# A nanobody at the tyrosine patch of Babesia glutaredoxin-1

A tyrosine on one helix of Babesia glutaredoxin-1 was the meeting point for all three binding loops of the starting nanobody. Around its ring lay a mixed surface of hydrophobic side chains, threonines and charged residues. Variants of the nanobody were tried one after another, each made from and compared with the incumbent, the best design up to that point. All structures and changes in binding described here came from computation, and none from experiment.

Target sequence: METAEISAWINDHLAKSKVVVFSRSTCPYCVKASGILMGEAPSDVTIVDLDDNPNRPAIMEYFRETTGAATVPRVFIGGKFYGDCSKTVSTLQSGELRKALQNAGCHLK

Starting nanobody: QVQLVESGGGPVEAGGSLRLSCAASGRNVGVFAMAWFRQAPGKEREFLSVLRIPGGSTSIADSVKGRFTMSRDPAKITVYLQMNGLKPEDTAVYYCAAAQLITATSEEDFRKADDWGQGTQVTVSS

Residues are numbered sequentially along each chain, rather than by an antibody scheme. The target's Tyr62 met the nanobody's Phe32 from CDR1, Pro54 from CDR2 and Ile102 from CDR3. One turn along the same helix, target Glu65 formed a salt bridge with Arg72 of the nanobody framework.

## CDR1 and CDR2 along the Tyr62 helix

The first variant combined V31A in CDR1 with R52Y in CDR2, and it ranked far worse than the starting design. The nanobody's Val31 had formed a backbone-to-backbone hydrogen bond with target Thr66, while its Arg52 had no consistent partner on the target. The variant could not be placed on the target with confidence. Alanine keeps the same backbone groups, so any harm from it was probably indirect, and either mutation could have been responsible.

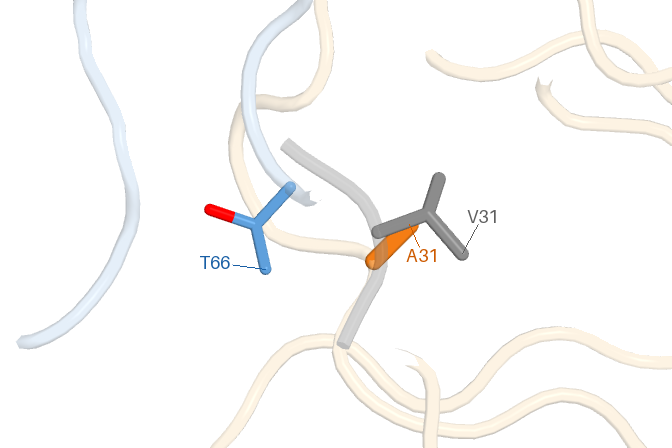
V31A beside target Thr66, with the variant overlaid on the incumbent's pose, the old side chain in gray, the new one in orange and the target in blue. The close-ups each come from a single predicted structure, whose polar contacts are dashed; a bond that most other predictions lack is treated as absent in the text.

Pairing R52K with P54I, both in CDR2, made predicted binding much weaker. Pro54 had rested against target Tyr62 and Thr66, and no reliable arrangement emerged for the variant. The branched isoleucine may have crowded the helix, although a contribution from the lysine could not be excluded.

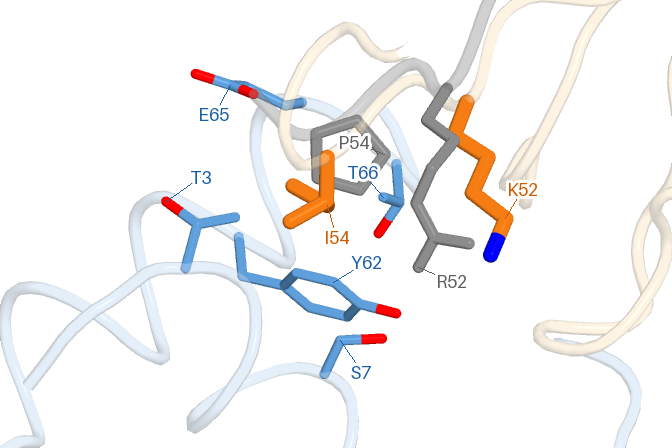
P54I and R52K, shown with target Thr3, Ser7, Tyr62, Glu65 and Thr66.

V31T, tried alone, was predicted to be strongly deleterious. The binding mode became uncertain, and with it the backbone hydrogen bond to target Thr66. Threonine has nearly the shape of valine but replaces a methyl group with a hydroxyl, so the hydrophobic side chain may have helped hold CDR1 where that bond could form.

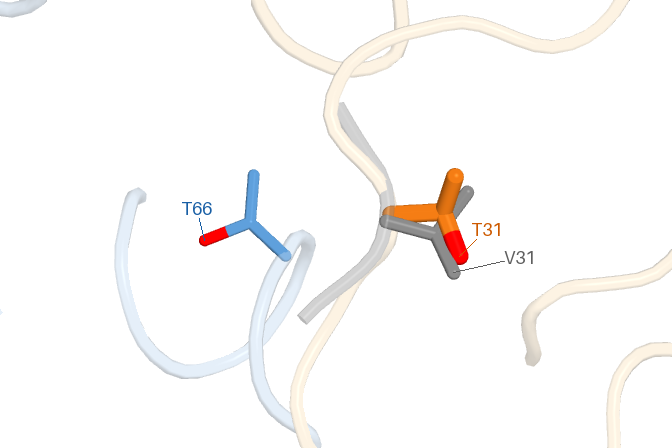
V31T overlaid on the incumbent's pose, next to target Thr66.

## CDR1 and the aromatic cluster

With F32N, the nanobody ranked far worse. Its Phe32 had nestled against target Tyr62, Thr66 and Phe76, the last of these on a strand, whereas the asparagine variant had no dependable placement. A small polar amide was probably a poor substitute for a broad ring among aromatic neighbours.

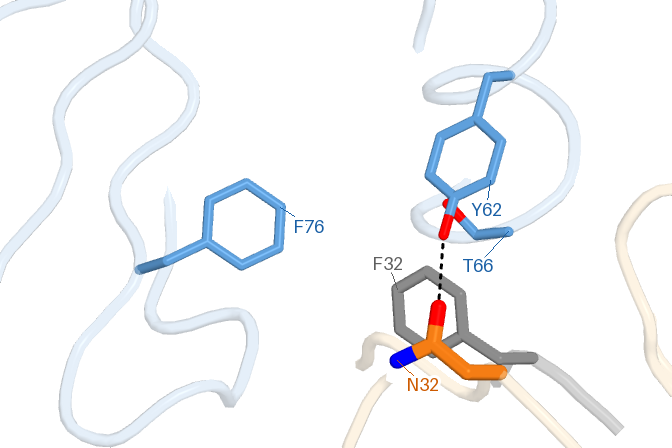
F32N with target Tyr62, Thr66 and Phe76.

F32L was expected to reduce affinity sharply. Leucine kept the position hydrophobic, yet no trustworthy interface replaced the contacts with target Tyr62, Thr66 and Phe76. This suggested that the flat shape and reach of phenylalanine mattered as well as its oiliness.

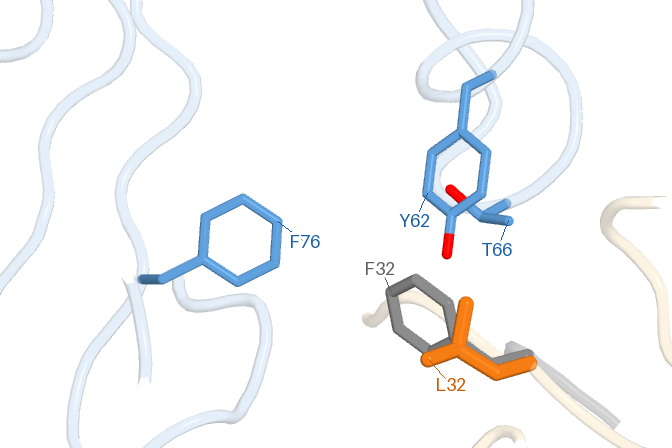
F32L superimposed on the incumbent's pose, with target Tyr62, Thr66 and Phe76.

## CDR1 beside the Phe81 strand

Predicted binding was weaker with V29M. The nanobody's Val29 had only grazed target Thr66, Thr67 and Phe81, and the methionine variant's position on the target was uncertain. Such light contacts did not explain the loss, though a long, flexible side chain might have supported the loop less well than compact valine.

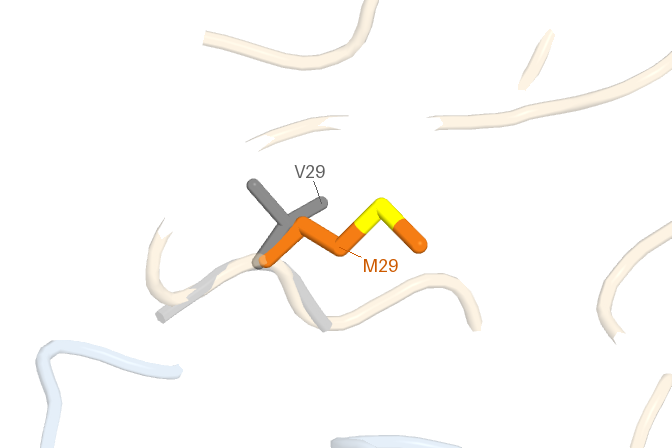
V29M, with no target residue near enough to be drawn.

The V29T variant ranked worse than the incumbent. Threonine preserved the branching of valine, but the slight contacts with target Thr66, Thr67 and Phe81 gave way to a poorly defined complex. Together with the methionine result, this hinted that the loop needed a side chain here that was both compact and nonpolar.

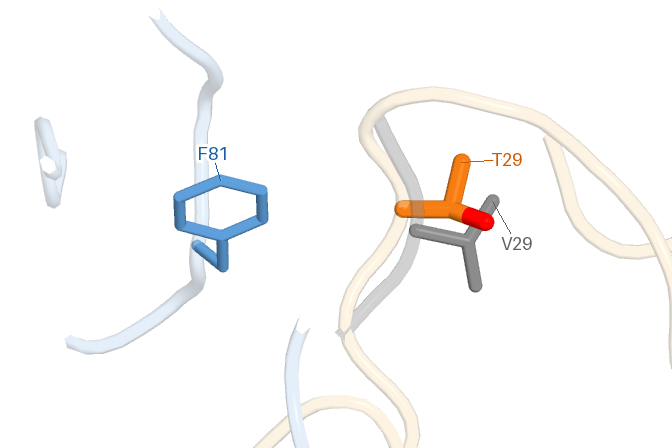
V29T near target Phe81.

N28L and G30P together were predicted to be highly deleterious. The nanobody's Asn28 had lain against target Gly83 and Lys87, and its Gly30 had brushed target Thr66, Thr67 and Phe81. Neither replacement could be located reliably. Leucine removed a polar group beside a lysine, and proline restricted a backbone that glycine had left free, so either could have done the damage. The starting design remained the incumbent.

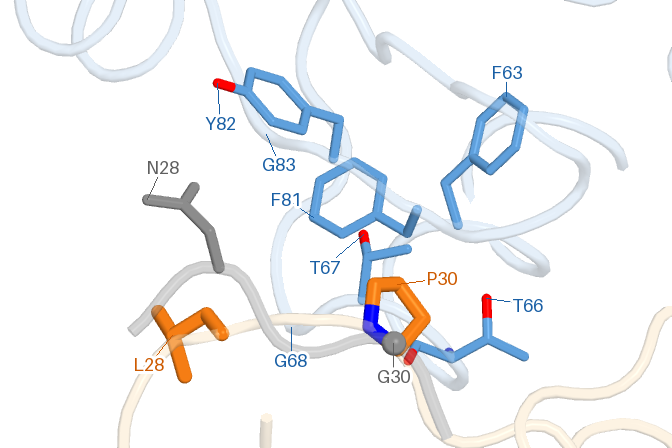
N28L and G30P laid onto the incumbent's pose, with target residues including Thr66, Thr67, Phe81 and Gly83.

## CDR2 against Tyr62

P54A was predicted to be beneficial, and this variant became the incumbent. Where proline had touched target Tyr62 and Thr66, alanine kept only the tyrosine. The contacts did not account for the gain, but a small nonpolar side chain appeared to fit here.

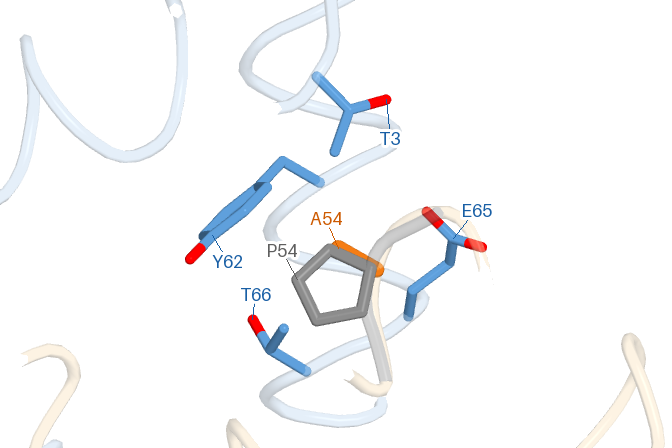
P54A with target Thr3, Tyr62, Glu65 and Thr66.

## The target's lysines

A variant carrying N28D in CDR1 and L101R in CDR3 was expected to enhance affinity, and both mutations were carried forward alongside Ala54. Asp28 stayed against target Lys87 but lost the contact that asparagine had made with Gly83. A negative side chain plausibly suited that positive neighbour.

In CDR3, Leu101 had leaned on target Gly79 and Lys80. Arg101 still lay along Lys80 and added a hydrogen bond to the backbone of Gly78 in a target loop, which may have offset the cost of bringing like charges together. Because the mutations arrived as a pair, neither could be credited alone.

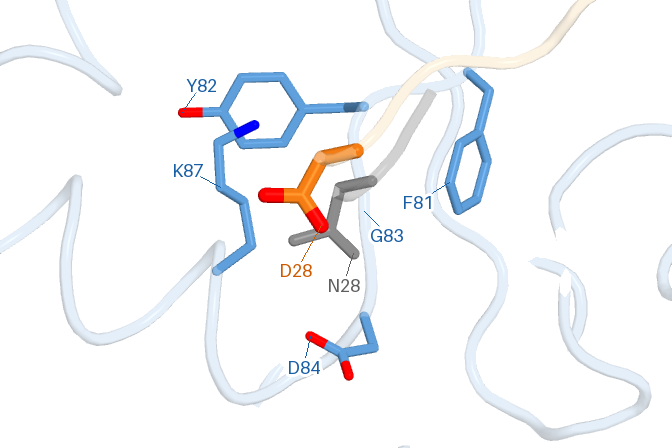
N28D with target Phe81, Tyr82, Gly83, Asp84 and Lys87.

## Around Tyr62 and Thr66

Combining G30I in CDR1 with A54I in CDR2 made predicted binding far weaker. Gly30 had skimmed target Thr66, Thr67 and Phe81, and Ala54 had touched Tyr62, but the variant found no convincing orientation. Both small residues may have occupied spaces too tight for isoleucine. Ile54 had now appeared in two poor variants, though each time with another mutation that could have been the cause.

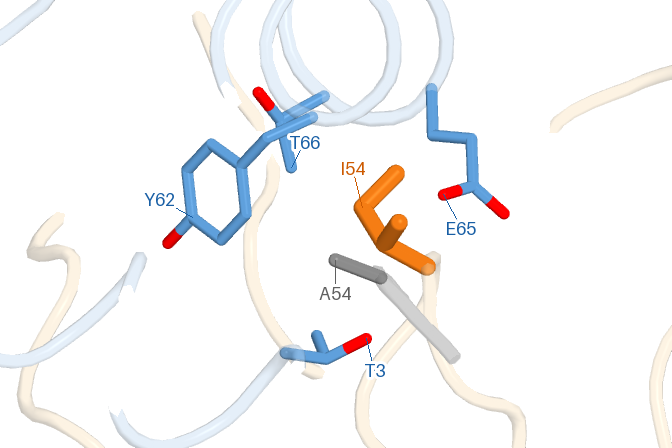
A54I overlaid on the incumbent's pose, with target Thr3, Tyr62, Glu65 and Thr66.

F32D ranked far below the incumbent. The ring that had met target Tyr62, Thr66 and Phe76 was gone, and no new contacts could be assigned with confidence. Burying a carboxylate strips away its water, a cost that this uncharged patch was unlikely to repay.

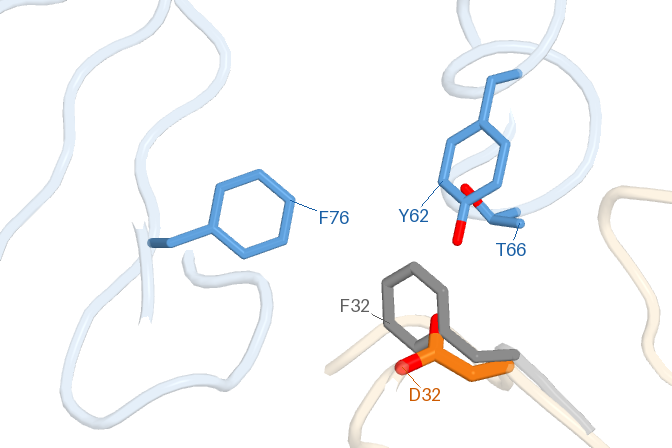
F32D laid onto the incumbent's pose, beside target Tyr62, Thr66 and Phe76.

A large reduction in affinity was predicted for F32Y. Tyrosine retained the ring and added only a hydroxyl, yet the fit against target Tyr62, Thr66 and Phe76 was no longer reliably modelled. The tip of the ring may have had neither room nor a hydrogen-bond partner for the extra group.

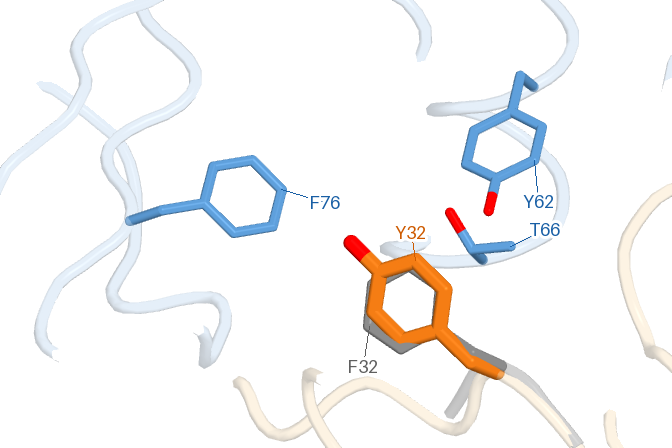
F32Y superimposed on the incumbent's pose, among target Tyr62, Thr66 and Phe76.

## CDR1 at Lys87

D28T was predicted to be strongly deleterious. The nanobody's Asp28 had sat against target Lys87, while the threonine variant had no well-defined binding mode. This single mutation showed that the position mattered in its own right. Loss of the charge, branching close to the backbone, or both could have been the reason.

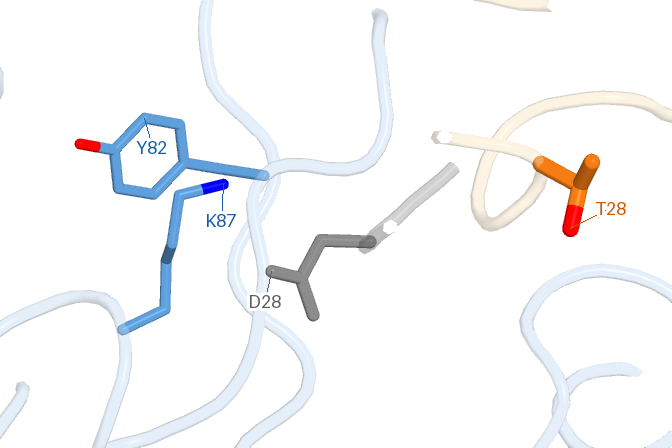
D28T overlaid on the incumbent's pose, with target Tyr82 and Lys87.

The reversion D28N, joined by I53R in CDR2, ranked much worse. In the incumbent, Asp28 had contacted target Lys87 and Ile53 had contacted target Thr66, but the variant's contacts were too uncertain to describe. Asn28 had been compatible with the interface in earlier designs, which cast some suspicion on the long, charged arginine, although the two effects were not separated.

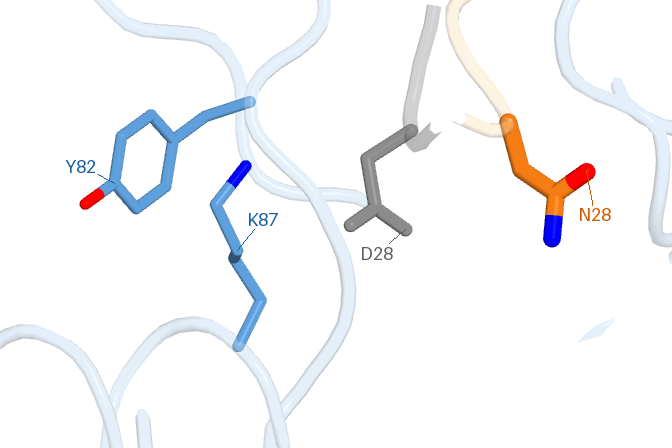
D28N laid onto the incumbent's pose, near target Tyr82 and Lys87.

## CDR2 and the target's helices

A54P, which restored the starting residue, ranked better and was kept. Alanine had touched only target Tyr62, whereas proline also reached Thr66 and Thr3, in the target's N-terminal helix. Elsewhere, the nanobody's Asp28 gained a contact with target Gly83.

The opposite mutation had been favored earlier, when the nanobody still carried Asn28 and Leu101. Asp28 and Arg101 may have shifted its seating so that proline fitted better, or the reversal may partly have reflected variability in the predictions.

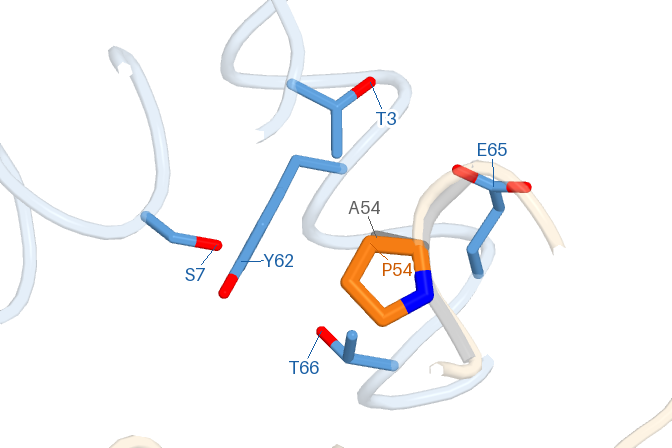
A54P with target Thr3, Ser7, Tyr62, Glu65 and Thr66.

## The whole interface

That variant was the best design overall. It ranked far better than the start and had a confidently predicted interface, although its only net mutations were N28D and L101R.

Final nanobody: QVQLVESGGGPVEAGGSLRLSCAASGRDVGVFAMAWFRQAPGKEREFLSVLRIPGGSTSIADSVKGRFTMSRDPAKITVYLQMNGLKPEDTAVYYCAAAQRITATSEEDFRKADDWGQGTQVTVSS

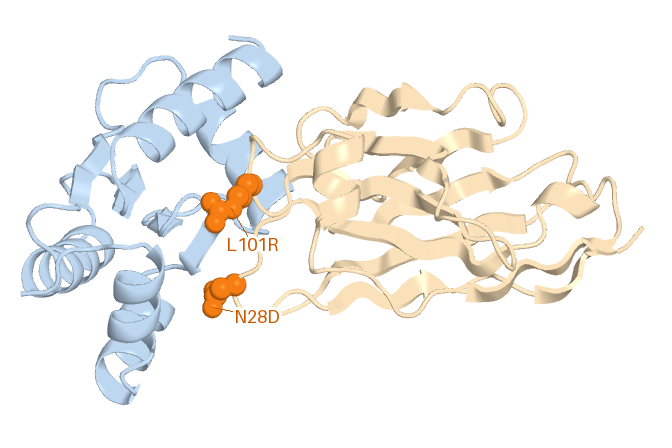
The final complex, with the target in pale blue, the nanobody in pale orange and the side chains changed by N28D and L101R as orange spheres.

At the centre of the site, the predictions favored a closely fitted, nonpolar surface against the Tyr62 helix. The nanobody's Phe32 met target Tyr62 and Thr66, and its Val31 bonded backbone to backbone with Thr66. In CDR2, Ile53 covered target Glu65 and Thr66, while position 54 suited a compact residue, with proline preferred in the final context. Ile102 of CDR3 lay against target Ile10 and Asn11, but was never varied.

Around that centre, they favored polar and charged side chains. The nanobody's Asp28 formed a salt bridge with target Lys87 despite the nearby negative charge of target Asp84. Its Arg101 bonded to the backbone of target Gly78 and, together with Gln100, rested on target Lys80. Framework Arg72, also never varied, kept its salt bridge with target Glu65.

The predictions argued against replacing Phe32, even with leucine or tyrosine, against threonine at positions 28, 29 or 31, and against methionine at 29. Less certainly, because the evidence came from paired mutations, they disfavored losing Gly30 or placing arginine at 53 or isoleucine at 54. The binder they favored kept its hydrophobic centre intact, with an acid facing target Lys87 and a long hydrogen-bond donor reaching the Gly78 loop.